A nanobody against a DUF411 domain-containing protein

The target was a DUF411 domain-containing protein from Alphaproteobacteria. Its binding site combined short helical stretches bearing aromatic side chains with loops rich in small and sulfur-containing residues. The structures and binding outcomes described here came from computation, not experiment.

Target sequence: MQIDRRAVLVAIGAAVAIGGRGRAEDKPLVTVYKDPSCDCCDAWIGHIEGAGFPTKVVQTAGMSELKFNLRVPYTVRACHTAIVADYLVEGHVPAEAIVRLLAEKPVLKGGLAVPGMPVGSPGMEMPGTAPEEYDVLLFGDGEPRRFMRFRGGERI

Starting nanobody: QVQLVESGGGSVQAGGSLRLSCAASGVTSSIGDMGWFRQAPGKQREFVAAISVRSGITYYADSVKGRFTITRDNAKNTMYLQMDSLKPEDTAVYYCNALAYSSSGGLYHYWGQGTQVTVSS

Modelled complex:
Amino acid sequence: MQIDRRAVLVAIGAAVAIGGRGRAEDKPLVTVYKDPSCDCCDAWIGHIEGAGFPTKVVQTAGMSELKFNLRVPYTVRACHTAIVADYLVEGHVPAEAIVRLLAEKPVLKGGLAVPGMPVGSPGMEMPGTAPEEYDVLLFGDGEPRRFMRFRGGERI
Amino acid sequence: QVQLVESGGGSVQAGGSLRLSCAASGVTSSIGDMGWFRQAPGKQREFVAAISVRSGITYYADSVKGRFTITRDNAKNTMYLQMDSLKPEDTAVYYCNALAYSSSGGLYHYWGQGTQVTVSS
């Protein structure tokens, strides 16, 4: 737990300058479960790291059982499953959507999903091919529903 | 890489039963899950039931719980849907789906061609 020391005691010495230190909010760890052979999963991880999230990668051949045990709905399943804070992130979810999820903090046992592998989604860029439009779905409270919509990497 | 063939569709009266089959062929060792979907005319395709290949754990859409039973014969790579207490609103084309993890990275949905189920009043 970081403690904000702004306004704490005028320290005698230059090391504690008035003007304070604001709290820096670090992005939470994204734990990514993937099949060892999944290259598009690795590319997605690169996007997530580029957005400032630390990552931990856990390779497993048991992705089907993992998704079942985590209650990822069949209809939203994709190549990889990530955990960030108390939420699941299924598939090629843009970092912007994860940031919004973490800011909104909905009360549910689920998270965000991009089903399948839409062309142009983060980690699925294909030069020379028009990017697909796709929904980012929120799941874990009733039926999955649209949270955001993208074309490739751009919100629309 | 994975091919799916449905069978067992047909017409029944309300309250009747049907049993659908979905035989998988090709690179079946890559299949992690199988499921059933349905699409009525003018409606979106909707989830019906699924089964995990390894664990045998099943789950169902609320609209079919207690009436439909999904099972799988691992040796035959065949999934079944026993549909009991059928209602007119169960009328749809039923599609088999398989989720397969490819060696080139990705999870793929494979679909069958569909089989018609018609439930008359």
């Amino acid at each position: 737990m970081q403690i904000d020391r702004r306004a704490v005691l005028v320290a005698i010495g230059a090391a504690v300058a008035i003007g304070g230190r604001g709290r820096a909010e670090d992005k939470p760890l994204v734990t990514v479960y993937k099949d060892p052979s999944c290259d598009c999963c690795d590319a997605w991880i690169g996007h997530i790291e580029g957005a400032g999230f630390p990552t931990k990668v856990v390779q497993t051949a048991g992705m089907s059982e993992l998704k079942f045990n985590l209650r990822v709905p069949y209809t939203v399943r994709a190549c990889h499953t990530a955990i960030v804070a108390d939420y699941l992130v299924e598939g090629h979810v843009p970092a912007e959507a994860i940031v919004r999820l973490l800011a909104e903090k909905p009360v549910l046992k689920g998270g965000l999903a991009v089903p399948g592998m839409p062309v142009g989604s983060p980690g699925m860029e294909m030069p020379g091919t028009a990017p697909e439009e796709y929904d980012v779905l929120l799941f874990g409270d009733g039926e999955p529903r649209r949270f955001m919509r993208f074309r490739g990497g751009e919100r629309i | 890489q994975v091919q799916l063939v449905e069978s067992g569709g047909g017409s029944v009266q309300a309250g009747g039963s049907l049993r659908l089959s979905c035989a998988a062929s090709g690179v079946t060792s890559s299949i992690g899950d199988m499921g059933w979907f349905r699409q009525a005319p003018g409606k979106q395709r909707e989830f019906v039931a699924a089964i995990s290949v390894r664990s045998g754990i099943t789950y169902y859409a609320d609209s079919v719980k207690g009436r439909f039973t999904i099972t799988r014969d691992n040796a035959k790579n065949t999934m079944y849907l026993q549909m009991d207490s059928l209602k007119p609103e169960d009328t749809a084309v039923y599609y088999c789906n398989a989720l397969a993890y490819s060696s080139s990275g990705g999870l793929y949905h494979y679909w069958g061609q569909g089989t018609q189920v018609t439930v008359s009043s």

Residues are numbered sequentially along each chain, not by an antibody scheme. Initially, the nanobody surrounded target Y74 with framework and CDR residues, laid CDR2 against target F68, and extended CDR3 toward the target's cysteines. Each trial made replacements in the template, meaning the best nanobody so far.

The first trial, G105W, replaced a CDR3 glycine that grazed target S37, C38 and C40. The variant was expected to bind more weakly than the template. It had no reliable pose, perhaps because the loop could not accommodate an indole or needed glycine's flexibility.

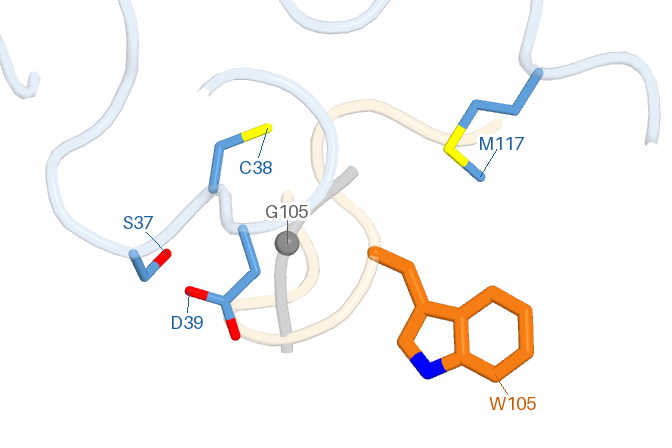
G105W overlaid on the template's pose near target S37, C38, D39 and M117, with the old side chain gray, the new one orange and target residues blue. Throughout, dashed lines are the polar contacts of just the one model drawn; the description keeps to bonds found in a majority of the models.

S104H changed the neighboring serine, which lightly touched target S37 and D39. The variant behaved in the model as the template's equal and was not kept. Histidine merely brushed the same residues and C38, suggesting room at this edge, although backbone hydrogen bonds from nanobody G35 and N97 to target Y74 disappeared.

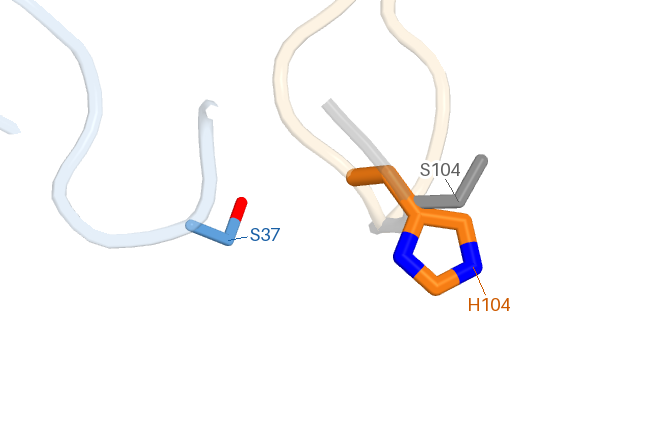
S104H beside target S37.

A98G+L99Q+S102A altered three CDR3 residues: A98 grazed target Y74, L99 packed against target Y74 and R77, and S102 had no steady partner. Predicted binding was about as strong as before, and the template stayed. Glutamine still packed on Y74 and hydrogen-bonded to its backbone, possibly offsetting the lost R77 contact.

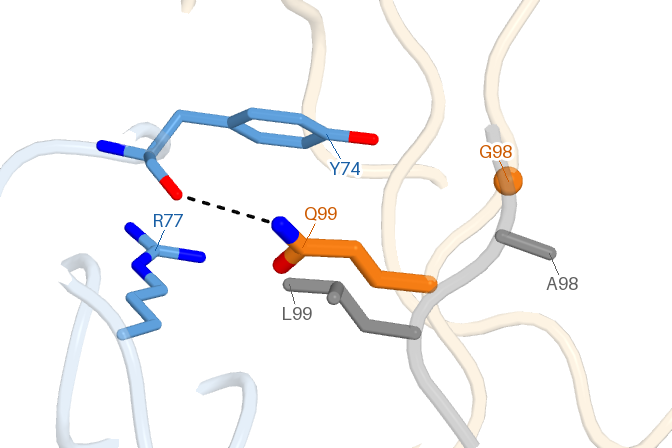
L99Q and A98G beside target Y74 and R77.

A50Y+G105K+L107F enlarged A50, which lay against target Y74, the lightly contacting G105, and L107, which rested on target A78 and C79. The computed effect was a large loss of binding. No dependable pose emerged. Crowding was plausible, but could not be assigned to one replacement.

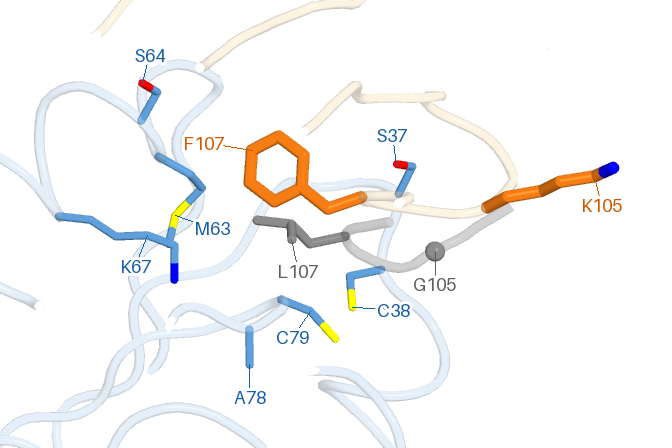
L107F and G105K overlaid on the template's pose near target S37, C38, M63, A78 and C79.

M34V+S102Y+Y108V changed M34, which skimmed target Y74, the free S102, and Y108, which packed on target M117. Here the replacements lowered predicted binding. The pose was uncertain, so the loss of a favorable aromatic–methionine contact was only one possible cause.

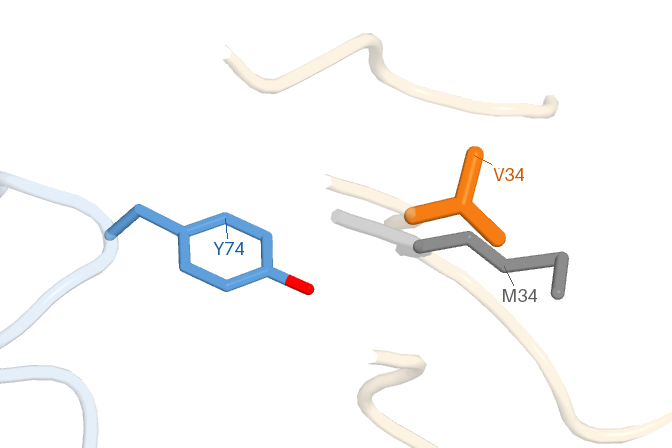
M34V beside target Y74.

In D33E+S104G+G106L, the original CDR1 aspartate hydrogen-bonded to target S64 and formed a salt bridge with target R77. S104 lay at the edge, and G106 grazed target C40, C79 and M117. In sum, the prediction was a setback, with no trustworthy pose. Glutamate kept the charge but may have overreached, or leucine may have crowded the loop.

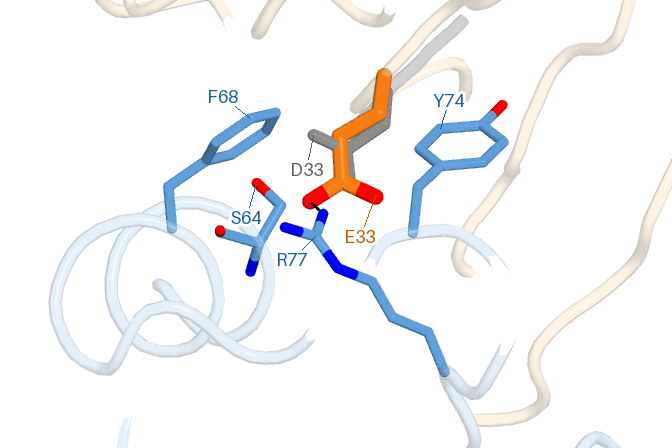
D33E among target S64, F68, Y74 and R77.

S102D+G105S replaced the free serine and the glycine near target S37, C38 and C40. Weaker binding was expected of this variant, which could not be placed reliably. Every variant lacking G105 had now fared poorly, hinting that its backbone freedom mattered, though only G105W tested it alone.

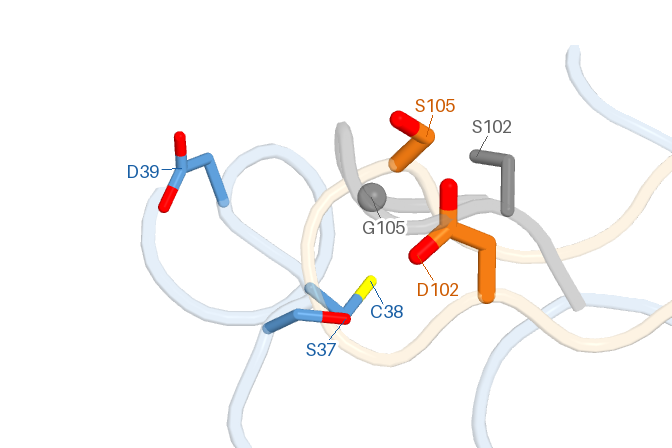
G105S and S102D overlaid on the template's pose near target S37, C38 and D39.

L99V shortened the leucine lying against target Y74 and R77. The variant behaved as a compromised binder in the model and lacked a settled pose. Since the glutamine-containing variant had held up, reach and the absence of branching next to the backbone probably mattered more than hydrophobicity.

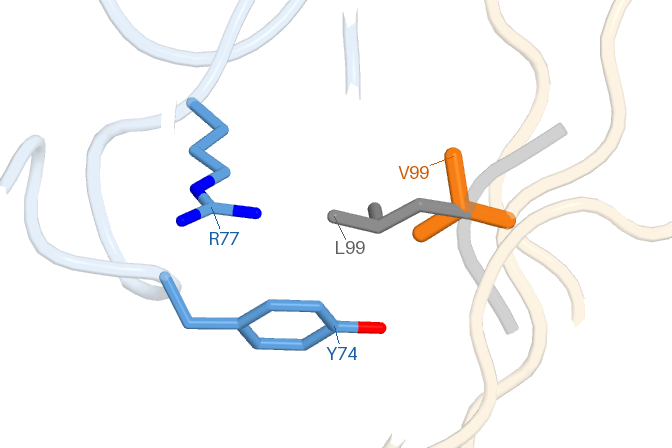
L99V beside target Y74 and R77.

D33S+L99I changed the aspartate linked to target S64 and R77, along with the same leucine. The modelled association was weaker than the template's, again without a reliable pose. Serine could not form a salt bridge, and isoleucine branches as valine does, so either might have been responsible.

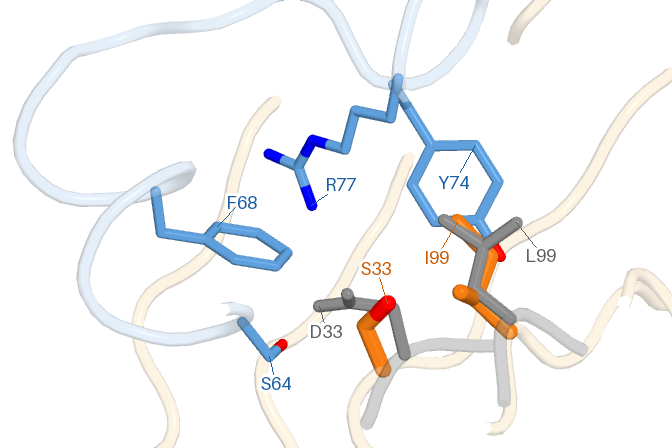
D33S and L99I among target S64, F68, Y74 and R77.

Y59V replaced a CDR2 tyrosine that packed on target F68. The predicted effect was a large gain in binding, and the variant became the template. Valine kept the F68 contact, while nanobody Y101 gained packing on target S64 and nanobody S103 a backbone hydrogen bond to target S37. The smaller side chain may have let this particular nanobody settle differently.

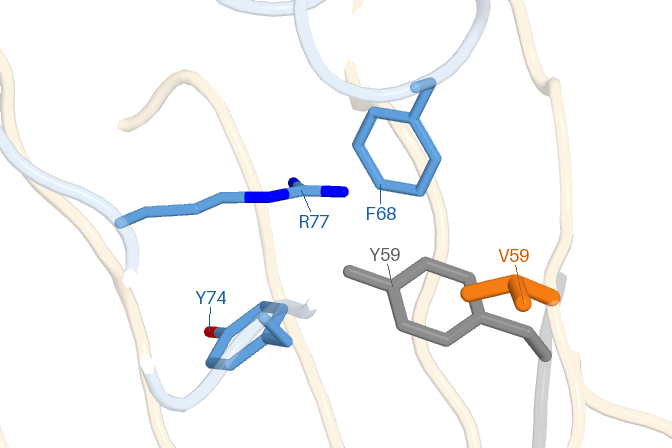
Y59V beside target F68, Y74 and R77.

N97W+L107V changed an asparagine that packed on target Y74 and hydrogen-bonded to it through both side chain and backbone, and the leucine now resting on target A78. Here predicted binding fell sharply. Tryptophan kept the packing but lost the hydrogen bonds, while valine still touched A78. Nanobody H109 gained contacts, but F37 left target Y74 and G32 lost its backbone bond to target S64, suggesting that the indole had displaced the interface.

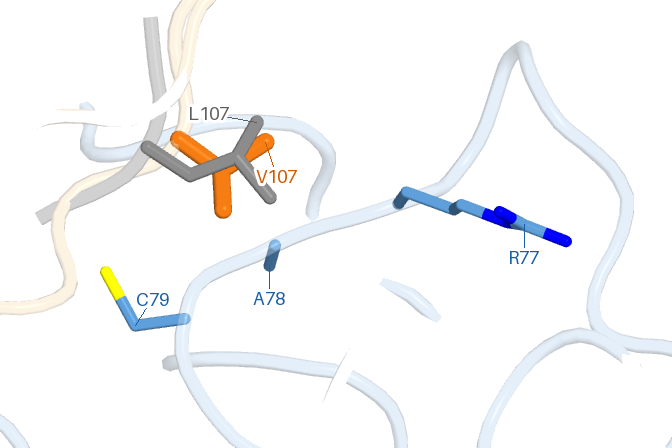
L107V beside target R77, A78 and C79.

S102E+S104G replaced the free S102 and S104, which brushed target S37, C38 and D39. The computed verdict was an improvement, and both were carried forward. Glutamate found no steady partner, while G104 took over from nanobody S103 in forming a backbone hydrogen bond to target S37. Glycine may have eased that approach, but it was never tested alone and had also appeared in a weaker variant.

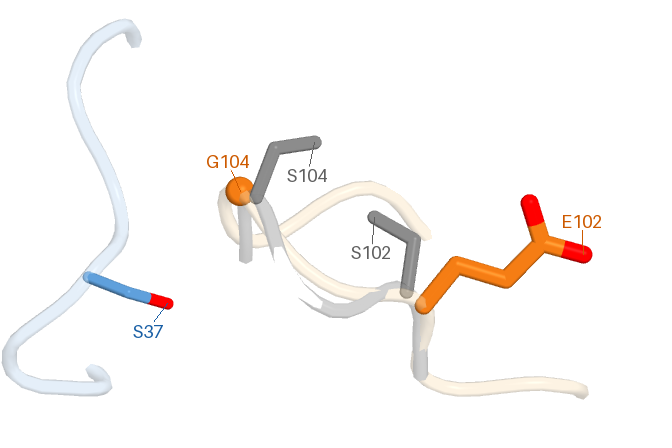
S104G and S102E near target S37.

G32S changed a CDR1 glycine whose backbone hydrogen-bonded to target S64. The variant was expected to bind far more weakly than the template. Serine made no steady contact, nanobody R54 lost its salt bridge to target E65, and nanobody Y101 left target S64 and K67. The nanobody had apparently shifted, suggesting that this template depended on the glycine's fit.

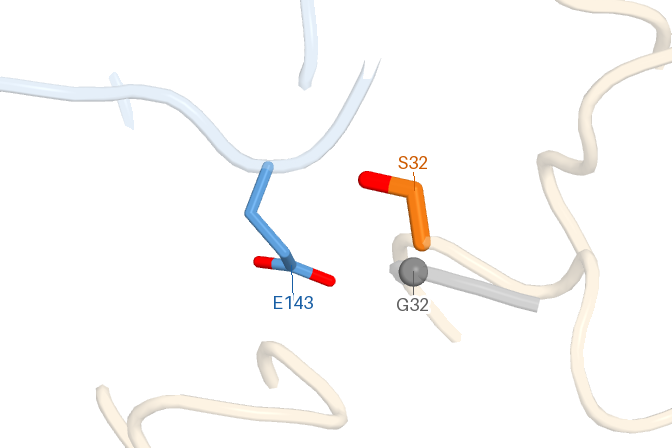
G32S near target E143, with the template overlaid on the variant's pose.

S52V replaced a CDR2 serine that packed on target F68. The variant behaved as a severely compromised binder in the model. Valine touched target E65 instead, nanobody D33 and A50 also lost F68, and the bond between nanobody G32 and target S64 vanished. Valine seemingly disturbed this arrangement without reaching F68 itself.

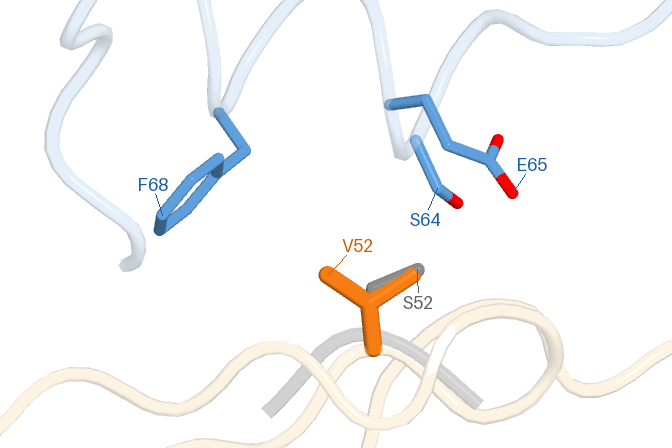
S52V beside target S64, E65 and F68.

G104T+G106S replaced two CDR3 glycines, the first bonded through its backbone to target S37 and the second grazing target M117. The predicted association was weaker than the template's. S106 packed on M117, but T104 only brushed target S37, C38 and D39. The lost hydrogen bond may have outweighed the added packing.

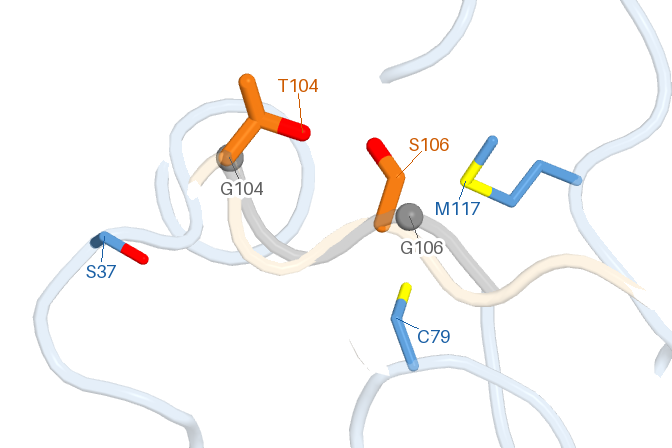
G104T and G106S near target S37, C79 and M117.

G32S+S52I+V59Y changed the glycine bonded to target S64 and two residues packing on target F68. The computed effect was stronger binding, and all three entered the template. S32 only grazed S64, but I52 spanned target S64, E65 and F68. The restored Y59 packed on F68 and hydrogen-bonded to target R77, and nanobody S55 bonded to E65. G32S had been harmful alone and removing Y59 had once helped, so these positions appeared interdependent, with no single replacement earning the credit.

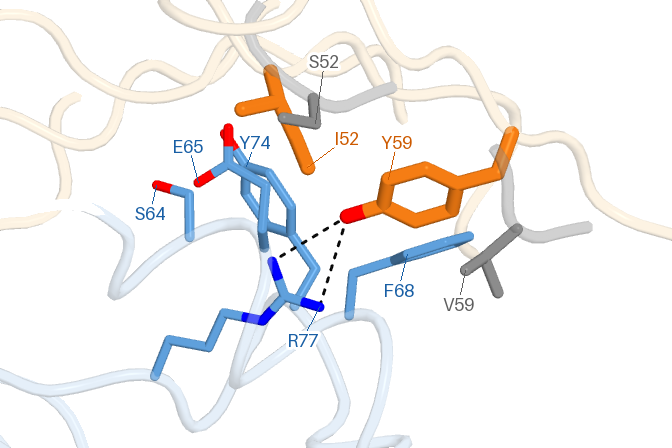
S52I and V59Y among target S64, E65, F68, Y74 and R77.

I52T+S103P+G104S changed the isoleucine spanning target S64, E65 and F68, the free S103, and G104, now bonded backbone to backbone with target D39. Here the replacements lowered predicted binding. Threonine touched S64 and hydrogen-bonded to E65 but lost F68, and neither P103 nor S104 held a steady contact. New contacts to S64 and E65 from nanobody S32, S55 and I57 apparently did not compensate.

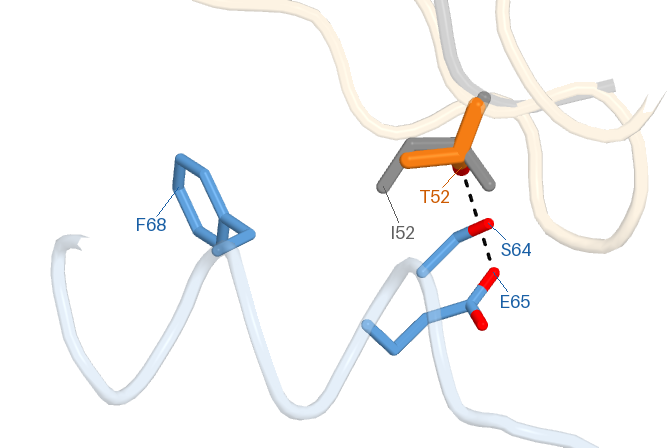
I52T beside target S64, E65 and F68.

The best design overall came from the sixteenth trial and carried G32S+S52I+S102E+S104G relative to the start. It was predicted to bind far better than the starting nanobody, with a confidently modelled interface.

Final nanobody: QVQLVESGGGSVQAGGSLRLSCAASGVTSSISDMGWFRQAPGKQREFVAAIIVRSGITYYADSVKGRFTITRDNAKNTMYLQMDSLKPEDTAVYYCNALAYESGGGLYHYWGQGTQVTVSS

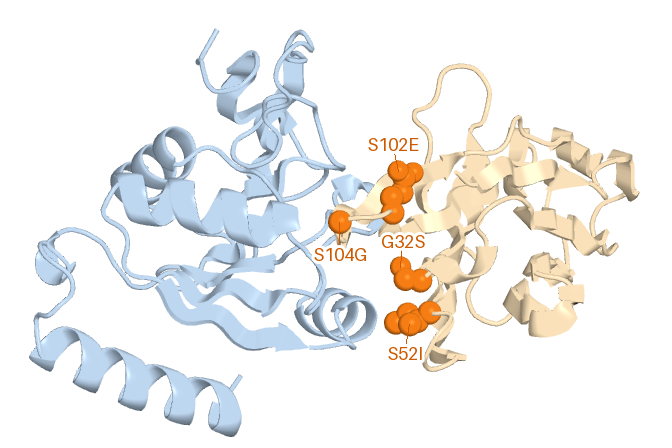
The final complex, with the target pale blue, the nanobody pale orange, and side chains differing from the start as orange spheres.

The predictions favored a binder that enclosed target Y74 with F37, a small A50, a hydrogen-bonding N97 and a residue at 99 with the reach of leucine or glutamine. Target R77 was served by the short carboxylate of nanobody D33 and the hydroxyl of Y59. Target F68 suited hydrophobic cover from I52, I57 and Y59, with nanobody R54 and S55 satisfying the adjacent target E65. In CDR3, the predictions favored glycines at 104 to 106, with a backbone bond to target S37 or D39, followed by L107 on target A78 and C79 and Y108 on target M117.

They disfavored valine at 99 and tryptophan at 105 and, less certainly, bulk at 50 or 97 and changes to D33. Nanobody positions 32, 52 and 59 were best chosen together, since a replacement that weakened predicted binding alone could belong to a stronger combination.